# Minibinder variants against a CIA30 domain-containing protein

The target was an NADH:ubiquinone oxidoreductase intermediate-associated protein 30 (CIA30) domain-containing protein from Cyanobacteriota.

Target sequence: MTTPPPQPAPQIRVIASGAAFNAWSSLNDTIMGGSSRAGCRITDDGLLLEGDVVSEGGGFVSCRSPVFKPPLDLTAYRGLRLSLDGQGRSFKFAVACRDGVLGLTELIPGGLRWVSTVPTQPNGLTVVEIPFAQLKPVVRASPIKLPLRFDSSCITRLQLLHSRFGDDGEANPGYRSGSIQLLIRSIEAF

Starting minibinder sequence: MSKEEREKLKKELKEFLKKQEEKIQKAIETGDLEALMQMIWSTEDPEYLKKRFEEYRRKKRRRR

Predicted starting complex, target first:
Amino acid sequence: MTTPPPQPAPQIRVIASGAAFNAWSSLNDTIMGGSSRAGCRITDDGLLLEGDVVSEGGGFVSCRSPVFKPPLDLTAYRGLRLSLDGQGRSFKFAVACRDGVLGLTELIPGGLRWVSTVPTQPNGLTVVEIPFAQLKPVVRASPIKLPLRFDSSCITRLQLLHSRFGDDGEANPGYRSGSIQLLIRSIEAF
Amino acid sequence: MSKEEREKLKKELKEFLKKQEEKIQKAIETGDLEALMQMIWSTEDPEYLKKRFEEYRRKKRRRR
């Protein structure tokens, strides 16, 4: 007696939506002495990161998922779709995964992140699709040009951040200090 | 990937990290908090950099 073959994965998988952003938390520039104050709260419409971005001594706020245990396995999908209201600010979307190169990225103190830039329209929701293939590996603001492999079978954390800093010492032209509201309505695999 | 390809990639990654270490150490020694802040937002575990900076400052105070 044999089991039937597995069904194909759904074309869309909801990762987080509406009130289901449990255990997401903020990480702000206060970790190194900055003065930005933003917190995460769950609303019926999604996760709201709100507060103030202060450039002096820092200039970043963020929200991030807990570490997924077990890691997310999204090998049936091509990427992540975000629906968010960022009020014209540009954000970085960062994805962490376990090593797709047989433990090599575990050698990186502080870790490796796979990033994409997310501009947002000034009014209303922005819907953006981020293929895993477009994510760029970054360590300490430096893109890595080695043939590292993003491992969509072992995604461990998601993060959205707003920072005055870009890569390699560049400024973020989509940065705006002051009052901030980022509503993340949903994150879906596509 | 072959064992040889993996060892080559490991060596190249270590060389990259050595250059990054030089940047971190310089920022810590000069107290360049802005440079450290730039590194933190792109680091999965930002407590790593914070702890290194605090430990260096503690050692420097003991010598003075």

All structures and binding effects described here were computed, and none was measured in a laboratory.

## 1. Position 12

Leucine in place of Glu12, in the binder's first helix, was predicted to be harmless. Both side chains lay against target Leu146, suggesting that this contact needed only a stretch of hydrocarbon. The starting design remained the current lead.

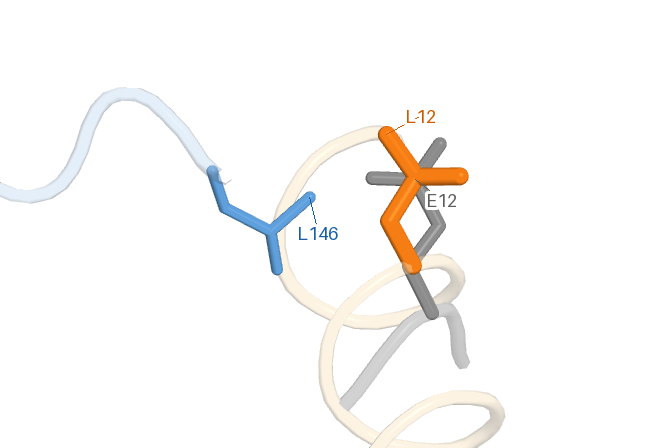
Leucine in place of Glu12 beside target Leu146, with the old side chain gray, the new one orange and target residues blue. Here and below, any dashes link polar atoms that lie close in one sampled model; some don't hold up in repeat predictions, and the text doesn't count them.

## 2. Position 24

With proline in place of Ile24, the variant came out level in the prediction and was not retained. Proline kept isoleucine's contact with target Arg140. Although it often disrupts helices, it appeared tolerable this far along the first helix.

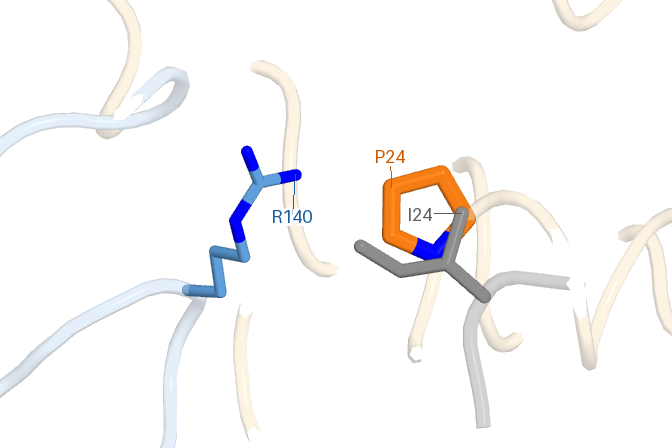
Proline in place of Ile24, near target Arg140.

## 3. Position 53

Tyrosine in place of Phe53, in the third helix, came out ahead in the prediction and became the current lead. Phenylalanine had touched target Met32, whereas tyrosine had no consistent partner, so local contacts did not explain the gain. Elsewhere, binder Trp41 picked up target Val115 and Ala141.

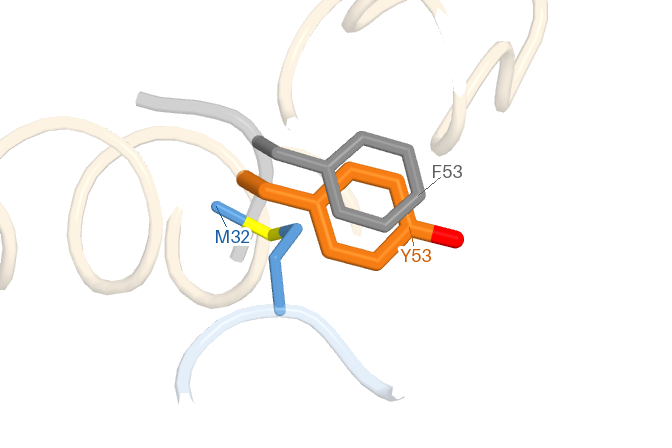
Tyrosine in place of Phe53, with target Met32.

## 4. Position 13

Histidine in place of Leu13 was predicted to be very harmful and was discarded. From the first helix, leucine had nestled against target Leu104 and Leu146. The variant could not be placed reliably on the target, possibly because a polar ring suited this hydrophobic patch poorly.

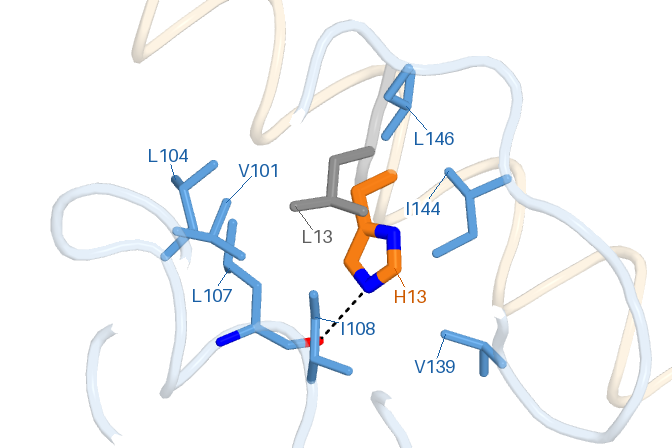
Histidine in place of Leu13, among target residues including Leu104, Ile108 and Leu146.

## 5. Positions 12, 21, 44 and 47

A variant with arginine in place of Glu12, serine in place of Glu21, glycine in place of Glu44 and leucine in place of Glu47 fell far behind in the prediction and was dropped. Arg12 still met target Leu146, and position 21 still had no stable partner.

In the binder's loop, Glu44 had formed salt bridges with target Arg113 and Arg157 and backbone hydrogen bonds with target Arg64 and Gly110; glycine only grazed Gly110 and Arg113. Leu47 also lost the contact with target Ile31. Removing an acid beside several arginines was a plausible cause, but was not tested alone.

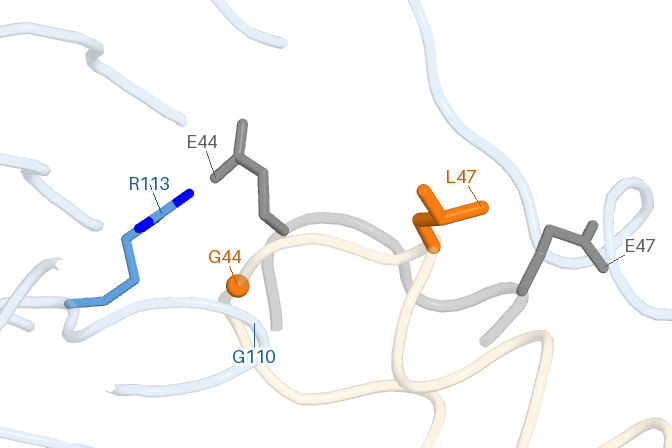
Glycine in place of Glu44 and leucine in place of Glu47 near target Gly110 and Arg113, with the old binder overlaid on the new pose.

## 6. Positions 12 and 40

Combining leucine in place of Glu12 with valine in place of Ile40 was predicted to be harmless, leaving the current lead unchanged. Leu12 again touched target Leu146. In the loop, isoleucine had reached target Leu27, Ile31, Met32 and Phe60, while the shorter valine kept only Ile31. The wider packing therefore seemed dispensable.

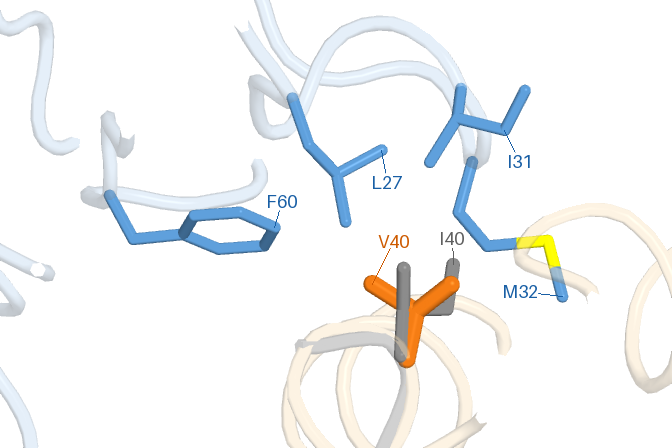
Valine in place of Ile40, with target Leu27, Ile31, Met32 and Phe60.

## 7. Positions 10 and 16

Glycine in place of Lys10, together with methionine in place of Phe16, came out behind in the prediction, and neither was kept. Glycine all but lost lysine's contact with target Leu104. Methionine preserved phenylalanine's contacts with target Val139 and Ile144, but not Ser142. Reduced packing or glycine's tendency to destabilize helices could have contributed.

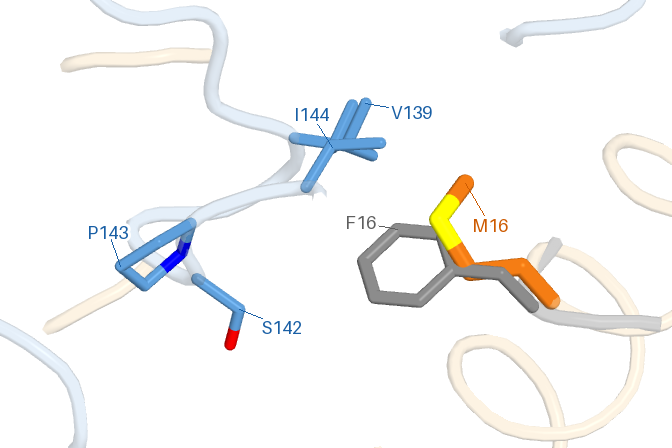
Methionine in place of Phe16, facing target Val139, Ser142, Pro143 and Ile144.

## 8. Position 41

Valine in place of Trp41, in the loop, made no clear difference in the prediction and was not adopted. Tryptophan had covered a broad target surface including Phe60, Lys92, Val115, Val138 and Leu161. Valine touched Phe60 and Phe165, and the backbone hydrogen bond moved from target Gln159 to Arg113. The contacts did not explain why so much bulk could be spared.

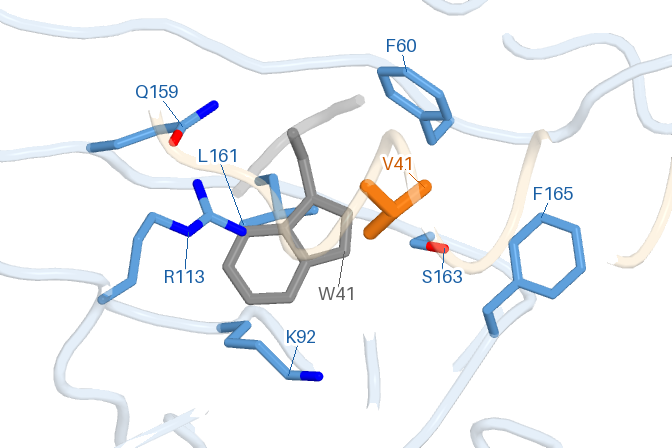
Valine in place of Trp41, near target residues including Phe60, Lys92, Leu161 and Phe165.

## 9. Position 43

Serine in place of Thr43 was predicted to be harmless, and the current lead stood. Threonine's backbone had hydrogen-bonded to target Arg113, while serine merely brushed target Gly110, Arg113 and Arg140. Neither small polar side chain appeared to contribute much from this loop position.

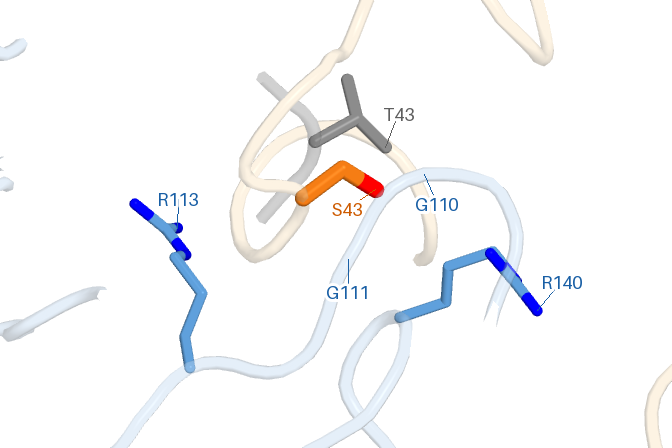
Serine in place of Thr43, with target Gly110, Gly111, Arg113 and Arg140.

## 10. Position 10

The variant with tyrosine in place of Lys10 came out behind in the prediction and was set aside. Both residues rested on target Leu104, so the local contact offered no explanation. Farther away, binder Trp41 lost its backbone hydrogen bond to target Gln159, although binder Asp45 gained one to target Gly110.

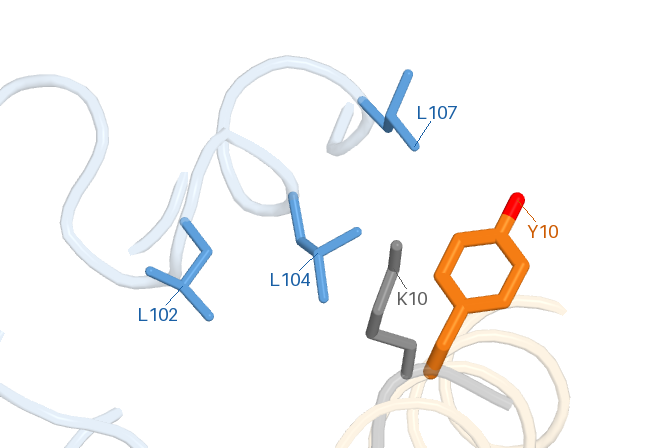
Tyrosine in place of Lys10, beside target Leu102, Leu104 and Leu107.

## 11. Positions 37 and 43

Leucine in place of Met37, paired with isoleucine in place of Thr43, was predicted to be helpful, and the variant became the current lead. In the second helix, Leu37 kept target Met32 and Phe165 but gave up Asp29, Gly58 and Phe60.

Ile43 traded the backbone hydrogen bond to target Arg113 for packing against Leu27, Phe60, Ser62 and Leu161 on the target's strands. A hydrophobic side chain may have suited this largely nonpolar surface better, though neither mutation was examined separately.

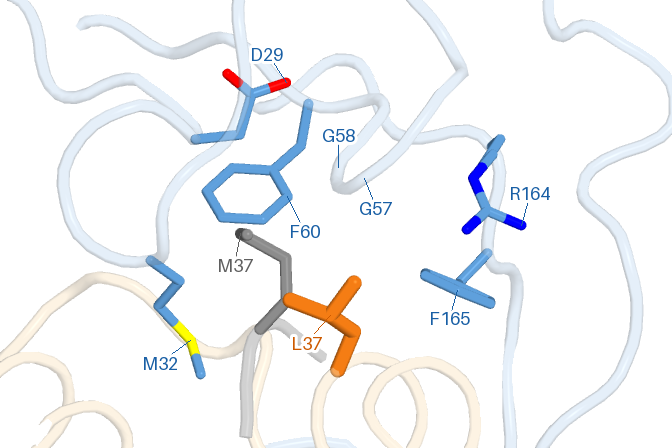
Leucine in place of Met37, near target residues including Met32, Phe60 and Phe165.

## 12. Positions 21, 39, 42 and 48

Aspartate in place of Glu21, arginine in place of Met39, glycine in place of Ser42 and phenylalanine in place of Tyr48 together came out ahead in the prediction. All were carried into the current lead.

Asp21 formed a salt bridge with target Arg140, where glutamate had lacked a steady partner. In the second helix, Met39 had made a backbone hydrogen bond to target Ala141; arginine instead formed a salt bridge with target Asp168 and hydrogen bonds to Ser142 and the backbones of Arg140 and Asp168.

Gly42 exchanged serine's packing on target Arg140 for a backbone hydrogen bond to Gln159. Phe48 lost tyrosine's hydrogen bond to Arg140 but stayed against it, adding target Pro109 and Gly110. Charge pairing plausibly helped, although no single mutation could be credited.

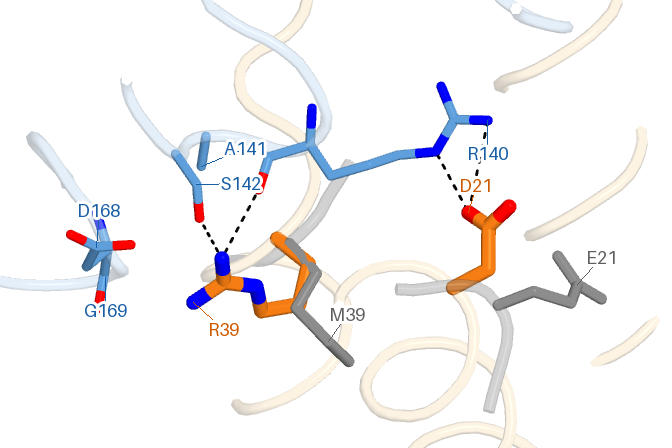
Arginine in place of Met39 and aspartate in place of Glu21, with target residues including Arg140, Ser142 and Asp168.

## 13. Positions 17, 48, 49 and 50

Introducing tyrosine in place of Leu17, aspartate in place of Phe48, tryptophan in place of Leu49 and isoleucine in place of Lys50 was predicted to be very harmful, so the current lead was kept. Tyr17 held target Ile108 but exchanged Arg140 for Pro109.

Asp48 lost phenylalanine's contacts with target Pro109, Gly110 and Arg140. Trp49 left target Ile31 and Met32 and only skimmed Arg140, while Ile50 scarcely reached Ile31, which lysine had touched. Together, these losses suggested a poorly seated third helix.

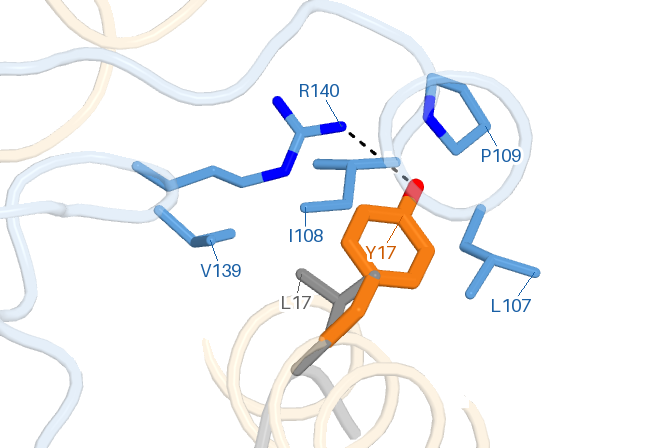
Tyrosine in place of Leu17, near target residues including Ile108, Pro109 and Arg140.

## 14. Position 38

Arginine in place of Gln38, in the second helix, came out even in the prediction and was not carried forward. Both long side chains lay along target Phe165 and Gly169. Arginine added a hydrogen bond to the Gly169 backbone, perhaps of little value because water competes for such bonds.

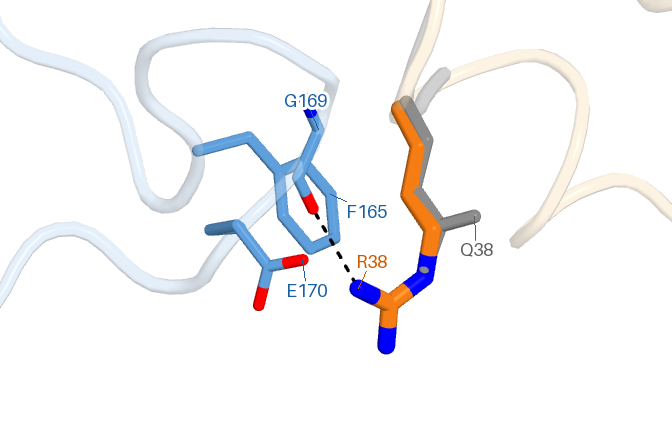
Arginine in place of Gln38, with target Phe165, Gly169 and Glu170.

## 15. Positions 12, 17, 33 and 43

With methionine in place of Glu12, arginine in place of Leu17, serine in place of Leu33 and tyrosine in place of Ile43, the variant came out behind in the prediction and was not kept. Met12 preserved the contact with target Leu146. Arg17 kept target Ile108 and hydrogen-bonded to the Leu107 backbone, but lost Arg140. Ser33 lost leucine's contact with target Gly57.

Ile43 had by now settled against target Ala94, Arg113, Gln159 and Leu161. Tyrosine lost Gln159 and reached target Val115 and Val138, while binder Trp41 lost Val138, Gly166 and Asp167. The two rings may have competed for space, though the other mutations could also have been responsible.

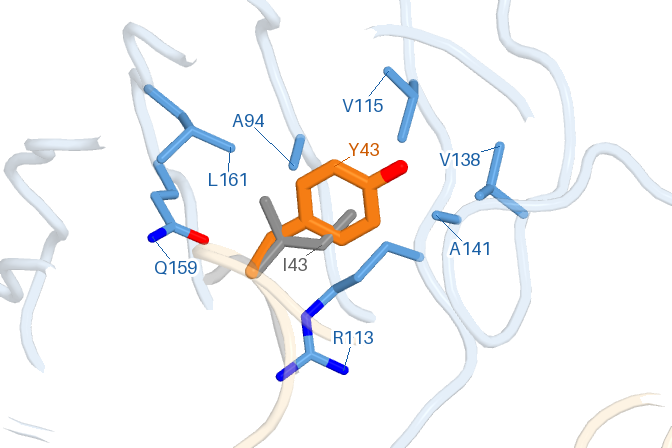
Tyrosine in place of Ile43, among target residues including Ala94, Val115, Val138 and Leu161.

## 16. Positions 13 and 14

Proline in place of Leu13, with arginine in place of Lys14, fell far behind in the prediction and was discarded. Leu13 had sat among target Leu104, Ile108, Ile144 and Leu146, and Lys14 against target Leu107. No dependable binding geometry emerged. Proline probably removed hydrophobic packing and distorted the helix, although arginine's effect was not isolated.

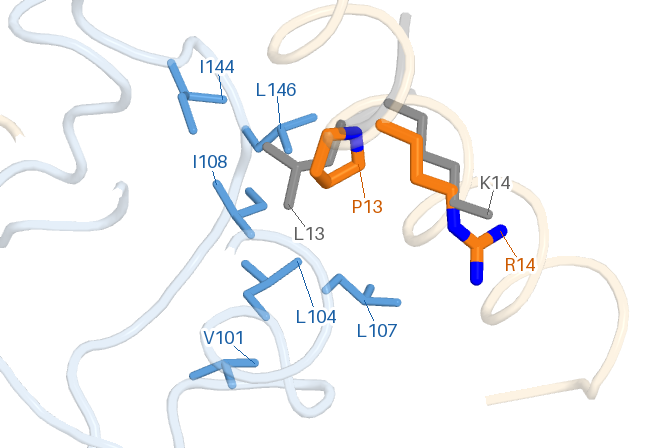
Proline in place of Leu13 and arginine in place of Lys14, near target residues including Leu104, Leu107, Ile108 and Leu146.

## Final design and target preferences

Variant 12 was the best overall, coming out far ahead of the start in the prediction, with a confidently modelled interface. Its mutations were Asp21, Leu37, Arg39, Gly42, Ile43, Phe48 and Tyr53.

Final sequence: MSKEEREKLKKELKEFLKKQDEKIQKAIETGDLEALLQRIWGIEDPEFLKKRYEEYRRKKRRRR

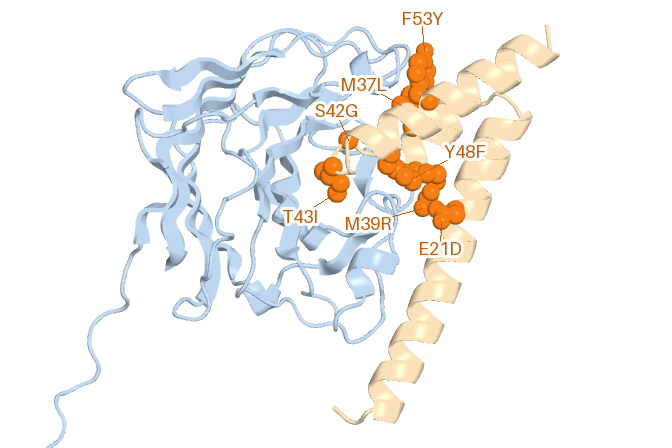
The final complex, with the target pale blue, the binder pale orange and side chains that differ from the start as orange spheres.

The predictions favored hydrophobic packing along the first helix, most clearly binder Leu13 against target Leu104, Ile108, Ile144 and Leu146. Lysine was preferred at binder position 10, and every variant altering Phe16 or Leu17 fell behind, though always alongside other mutations.

Elsewhere, the favored combinations placed binder Leu37 on target Met32 and Phe165, a medium-sized hydrophobic residue at position 43 near target Leu161, and glycine at position 42. They also paired binder Asp21 with target Arg140 and binder Arg39 with target Asp168. In the third helix, they included Phe48 over target Pro109 and Gly110, Leu49 on target Ile31 and Met32, and Tyr53, which touched Met32 and Gly33 in the final model.

Binder positions 12, 24, 38, 40 and 41 each tolerated a substitution without predicted benefit. The predictions argued against histidine at position 13 and tyrosine at position 10. From combined mutations, and so less certainly, they also disfavored glycine at 10 or 44, proline at 13, tyrosine at 43, and replacing the third helix's hydrophobic contacts with a charged or much bulkier side chain.